# Fitting a nanobody to an antibiotic biosynthesis monooxygenase

This site on an antibiotic biosynthesis monooxygenase from Rhodobacterales poses a mixed chemical problem. Its helices and strands place hydrophobic side chains among acidic and basic ones, so a binder must cover nonpolar surface while leaving charged groups with partners or access to water.

Target sequence: MYVVTVSLTAVAGRAAELRAVLAENAARSVADEPGCRRFDVCETEGAPGRFFLYELYDDRAAFDSHLATPHYAVFRDRSAALVQDKEVQTHVLDPR

Starting nanobody: QVQLVESGGGLVQAGDSLTLSCAASGRTFLIDAMGWFRQHPGKEREFVASIIRVTGSTYYADSVKGRFTISRDDVKNMVYLQMNSLKPEDTAVYYCAAARFPTPGLRADEYDYWGQGTQVTVSS

Predicted starting complex, target first:
């Protein structure tokens, strides 16, 4: 399985807006994408406006398909002004 | 704030090869996809190739598939377009572009930053 992790820092004063667009994208991804197994949105304890995403896909092709969805395009457009910093990493899940 | 500077354009003969380079500077950690577009005289910019930073997934316009290769060097913050078997139809201004989110990048409106462009001229 293919794992994508994302760390995001909201622009000052925009954390609630970023949380809302992250939650919508997560919900649409799980509901509408057969290849998206899990999409967790975490807010870092003690650090308002800092988020961590754990995304689980069948494979890299499933993640590529996620990037082509209408709900991802909406998320990308709406989040552009809300995100101060972002780091995206990809991983192969150890089979257990 | 990201700045993109293209280089490597020039005048070549049909059948020749050419490598375009795009140097990214500034807040480059924000970049999650890069691409090349080109603009023929009197036409709108058209998609040429793109690459997603974290996956390395590449996309190509049908007109260049098999002849052009996009690649990148994360250490140098560089993106390259290797252009082989050049044709007079490839004559255009080539633009480097960067997006703040992972994206296939097939449309110009997906990109947040643009370079100044570099001229490629292929004579028959």
């Amino acid at each position: 399985m293919y794992v994508v992790t994302v760390s995001l820092t909201a622009v000052a004063g925009r954390a609630a807006e970023l949380r809302a667009v992250l939650a919508e994208n997560a919900a649409r991804s799980v509901a509408d994408e057969p290849g998206c197994r899990r999409f967790d949105v975490c807010e870092t304890e003690g650090a308002p406006g800092r988020f961590f995403l754990y995304e689980l896909y069948d494979d890299r092709a499933a993640f590529d398909s996620h990037l082509a969805t209408p709900h991802y395009a909406v998320f990308r457009d709406r989040s552009a002004a809300l995100v101060q910093d972002k780091e995206v990493q990809t991983h192969v899940l150890d089979p257990r | 704030q990201v700045q993109l500077v293209e280089s490597g354009g020039g005048l070549v003969q049909a059948g020749d090869s050419l490598t375009l380079s795009c140097a990214a500077s500034g807040r480059t950690f924000l970049i999650d996809a890069m691409g090349w577009f080109r603009q023929h005289p009197g036409k709108e910019r058209e998609f040429v190739a793109s690459i997603i930073r974290v996956t390395g997934s590449t996309y190509y316009a049908d007109s260049v598939k098999g002849r052009f290769t996009i690649s990148r060097d994360d250490v140098k913050n560089m993106v390259y377009l290797q252009m082989n078997s050049l044709k007079p139809e490839d004559t255009a201004v080539y633009y480097c572009a960067a997006a703040r989110f992972p994206t296939p990048g097939l449309r110009a409106d997906e990109y947040d930053y643009w370079g100044q462009g570099t001229q490629v001229t292929v004579s028959s």

Every structure, gain, loss and neutral result here is computed rather than measured. Numbering is sequential along each chain and follows no antibody scheme. Replacements are always in the binder, and each variant is compared with the parent sequence, the best design so far.

## CDR2 and CDR3 across the helices and strands

What does A108S do in CDR3?

Prediction: It ranks about the same, and the parent sequence stays. Neither alanine nor serine holds a contact with the target, so the added hydroxyl appears to have no partner there.

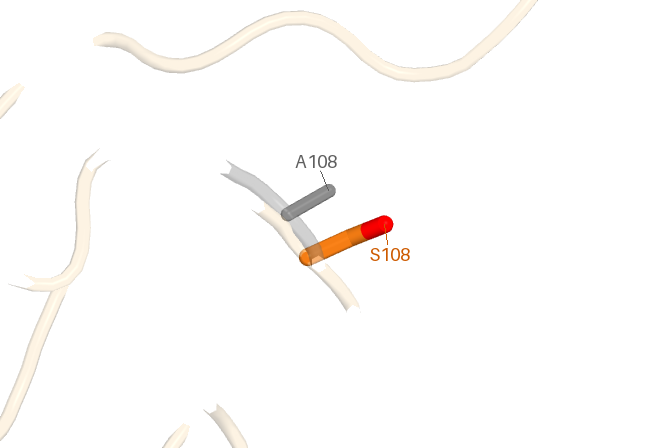
A108S, with the old side chain gray and the new one orange; target residues, blue in other close-ups, are too distant to be drawn. Throughout, dashed lines are the polar contacts of just the one model drawn; the text follows the consensus of the predictions, so the two can differ.

How does V54P/F101W fare?

Prediction: It is predicted to improve binding, and both replacements are carried forward. In CDR3, F101 lies against target F75, R76, S79 and K86. The larger tryptophan also reaches target V6, L8 and V88 and hydrogen-bonds to S79, suggesting that it better fills a hydrophobic space between helix and strands.

In CDR2, P54 retains valine's contact with target V88 and trades packing against T90 for a backbone hydrogen bond. The salt bridge from binder E110 to target R76 is lost. This variant cannot divide the credit between its replacements.

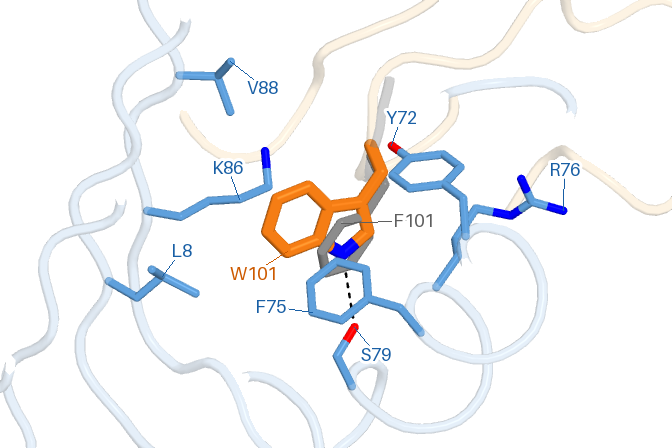
F101W among target L8, Y72, F75, R76, S79, K86 and V88.

What follows from T55S/P102A?

Prediction: This variant is expected to be a much weaker binder and is dropped. S55 preserves threonine's backbone hydrogen bond to target R60 and its contact with F63. A102 still meets target L67 and Y72 but loses V88, while binder W101 loses target V6 and V88. Proline's rigid ring may help position its neighbor.

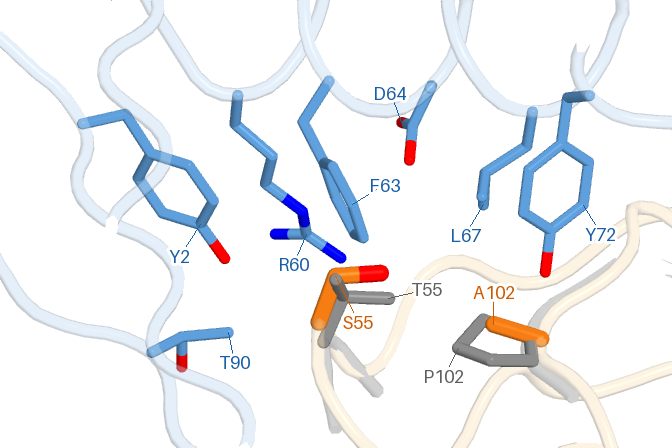
T55S/P102A with nearby target residues, including R60, F63, L67 and Y72.

What is the effect of Y59W/P102E?

Prediction: It ranks far lower and is set aside. In the parent sequence, Y59 grazes target D64, and P102 rests against target L67 and V88. The variant cannot be placed reliably on the target, so no new contacts explain the result. A charge in proline's nonpolar surroundings is one plausible cause.

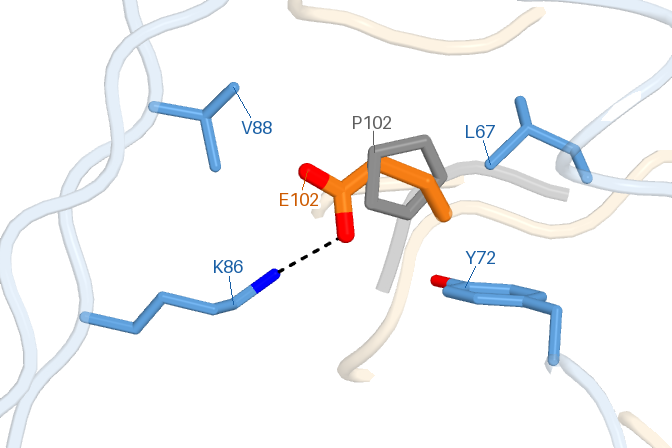
P102E with target L67, Y72, K86 and V88.

## CDR3 beside the target's helices

How does P104R compare?

Prediction: It is predicted to bind more tightly and becomes the parent sequence. P104 only brushes target L67, whereas arginine lies against target A68 and hydrogen-bonds to the backbone of D64. Its length and hydrogen-bond donors probably suit this helix surface. Binder P102 also gains target F63, although binder S57 loses a hydrogen bond to target R60.

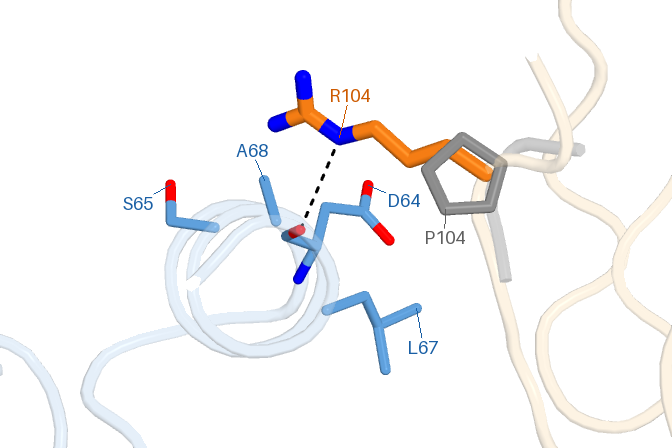
P104R beside target D64, S65, L67 and A68.

What does P102A do alone?

Prediction: It is computed to be strongly unfavorable, so proline stays. Alanine keeps the backbone hydrogen bond to target Y72 and the contact with L67, but gives up F63 and V88. Binder W101 again loses target V6. This replacement could therefore account for the T55S/P102A result by itself.

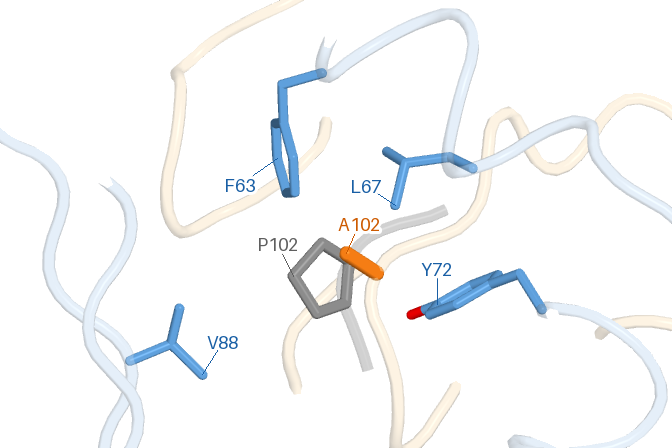
P102A with target F63, L67, Y72 and V88.

## CDR1, CDR2 and the target's charged residues

What happens with L30M/S57E?

Prediction: Binding is expected to be essentially unchanged, and neither replacement is kept. M30 retains leucine's backbone hydrogen bond to target K86 and adds packing against D85 and K86. E57 turns serine's marginal contact with target R60 into a salt bridge. The added contacts bring no net gain, perhaps because pairing charges costs them favorable interactions with water.

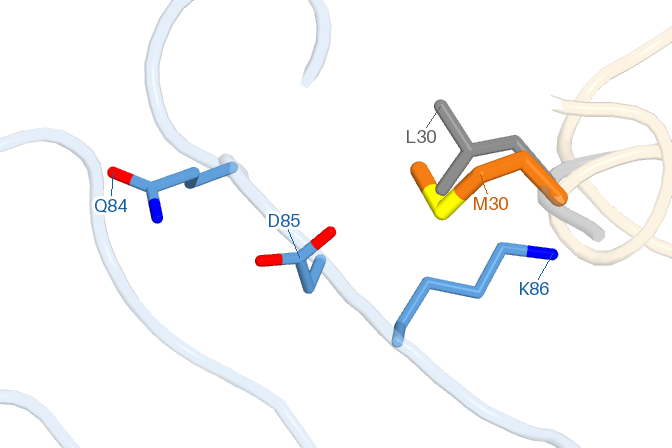
L30M beside target Q84, D85 and K86.

Where does R27Y/Y59E rank?

Prediction: It ranks much lower and is discarded. R27 forms a salt bridge with target D85 and a hydrogen bond to the backbone of Q84, and tyrosine keeps neither. E59 loses the faint contact with target D64 and may be repelled by it. Either replacement could contribute.

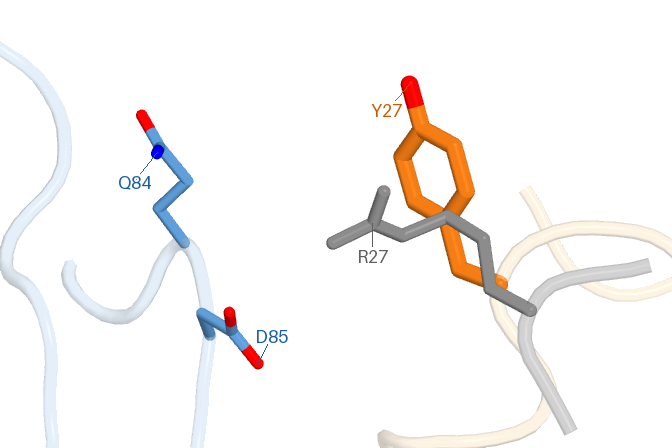
R27Y with target Q84 and D85.

## The central stretch of CDR3

What does R100K/T103I change?

Prediction: The variant is expected to be a stronger binder, and both replacements enter the parent sequence. K100 keeps the backbone hydrogen bond to target K86 but loses arginine's contacts with target A80. Where T103 only skims target L67 and R76, isoleucine settles against R76. Nonpolar packing along that arginine's side chain may explain the gain, though neither replacement is tested alone.

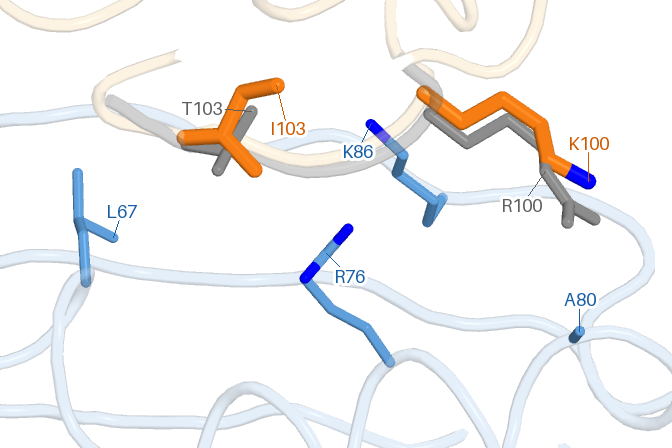
R100K/T103I with target L67, R76, A80 and K86.

How does R104Y/E110H fare?

Prediction: It is predicted to impair binding greatly and is not kept. Y104 still touches target A68 but lacks arginine's hydrogen bond to the D64 backbone, and binder S57 also loses its bond to target D64. H110 makes a backbone hydrogen bond to target R76, which E110 hardly reaches, but this evidently does not compensate.

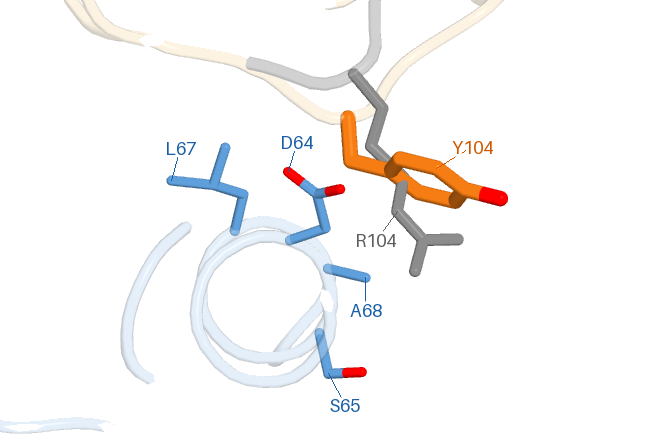
R104Y beside target D64, S65, L67 and A68.

What is expected of P102M?

Prediction: It is predicted to bind far more weakly, and the parent sequence stands. Methionine keeps proline's contacts and adds target F63, yet binder W101 loses target V6 and V88. A flexible side chain apparently cannot supply the loop shape that proline sets.

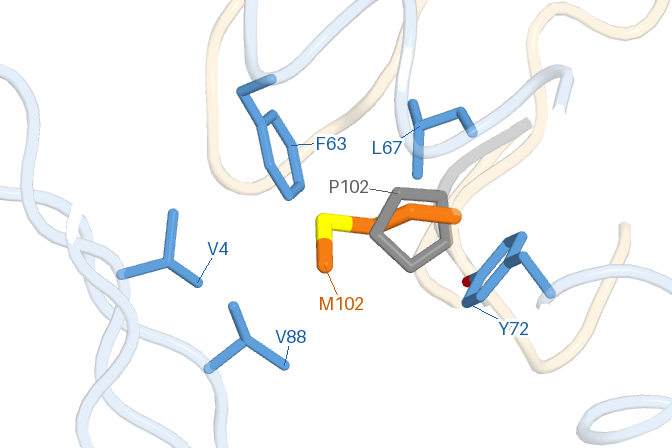
P102M among target V4, F63, L67, Y72 and V88.

What about P102L?

Prediction: It also ranks far lower and is dropped. Leucine likewise adds target F63, while binder W101 loses target V6 and L8. Alanine, methionine and leucine all disturb the tryptophan, which suggests that proline's geometry matters more than hydrophobic bulk.

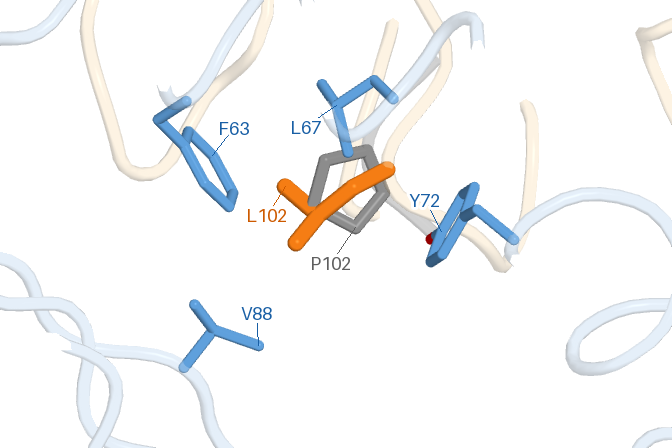
P102L among target F63, L67, Y72 and V88.

What follows from I103G?

Prediction: It is computed to be highly unfavorable, so isoleucine remains. Glycine loses the packing against target R76 and makes only glancing contact with L67. Its backbone freedom may also loosen the loop.

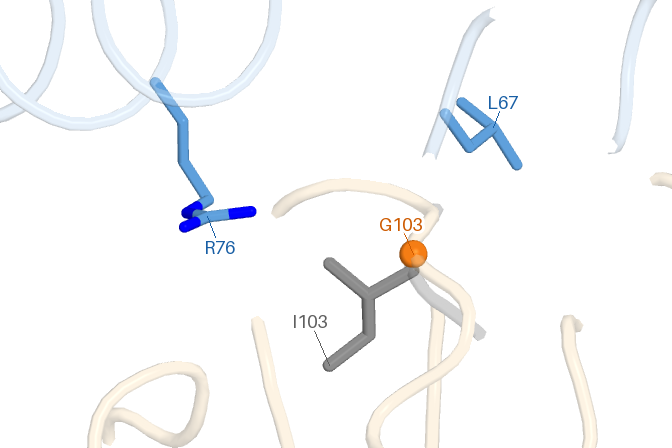
I103G with target L67 and R76.

How does R104F compare?

Prediction: It is expected to be a far weaker binder and is set aside. Phenylalanine lies against target D64 and A68 but cannot donate arginine's hydrogen bond. Binder S57 again loses its bond to target D64. Together with the tyrosine variant, this suggests that an aromatic ring is a poor substitute for a long, positively charged donor here.

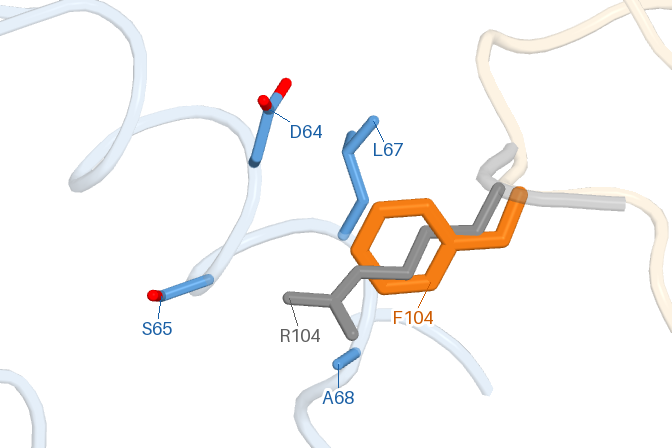
R104F beside target D64, S65, L67 and A68.

## The CDR2 edge and the hydrophobic center

What does Y59E do alone?

Prediction: It is predicted to impair binding and is not adopted. Tyrosine's light contact with target D64 disappears, as does the bond from binder S57 to that residue, consistent with repulsion between acids. The drop is smaller than for R27Y/Y59E, hinting that R27 matters too, although the parent sequences differ.

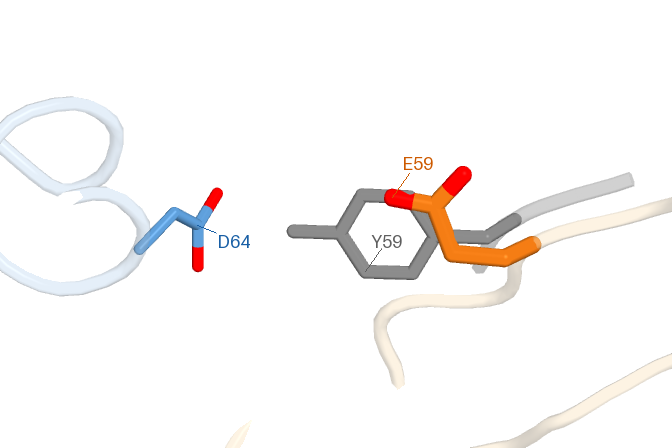
Y59E with target D64.

What is the effect of W101F?

Prediction: The variant is predicted to bind more weakly, so tryptophan stays. Phenylalanine retains target F75, R76 and K86 and gains V83, but no longer reaches V6, L8 or V88 on the strands. This reversal isolates position 101 and supports a contribution from tryptophan in V54P/F101W.

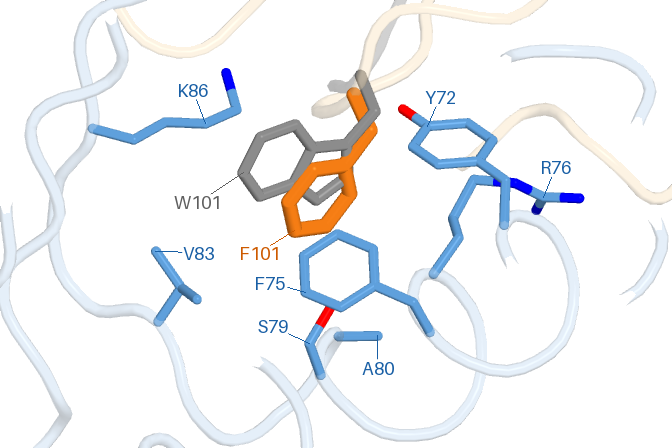
W101F among target Y72, F75, R76, S79, A80, V83 and K86.

## The whole interface

The best design carries V54P/R100K/F101W/T103I/P104R. It ranks far higher than the starting nanobody, and its interface is modelled with confidence.

Final sequence: QVQLVESGGGLVQAGDSLTLSCAASGRTFLIDAMGWFRQHPGKEREFVASIIRPTGSTYYADSVKGRFTISRDDVKNMVYLQMNSLKPEDTAVYYCAAAKWPIRGLRADEYDYWGQGTQVTVSS

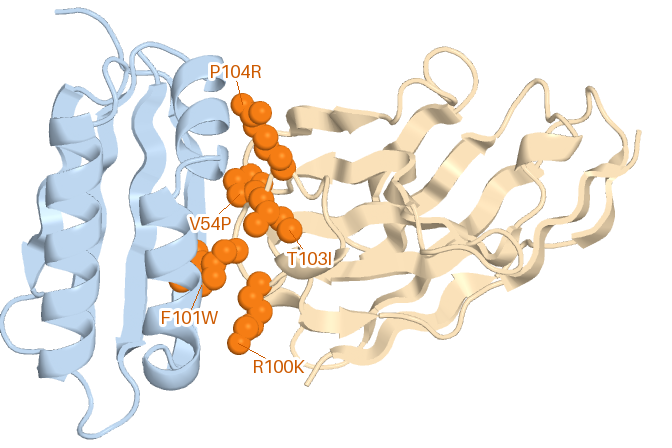
The final complex, with the target pale blue, the binder pale orange and side chains that differ from the start as orange spheres.

The predictions favor an interface carried by binder positions 101 to 104. Position 101 calls for tryptophan, large enough to span from target F75 and R76 to V6, L8 and V88. Proline is preferred at 102, against target L67 and V88. At 103, a nonpolar side chain such as isoleucine suits target R76, and at 104 arginine reaches the backbone of target D64.

Around this center, the favored design keeps salt bridges from binder R27 and D32 to target D85 and K86, respectively. Binder L30 and K100 make backbone hydrogen bonds to target K86, as do binder P54 to target T90 and binder T55 to target R60.

In the binder, the predictions argue against replacing P102, shrinking W101, or placing glycine at 103, an aromatic ring at 104 or an acid at 59. They also caution against extra contacts that come at the expense of the tryptophan's fit.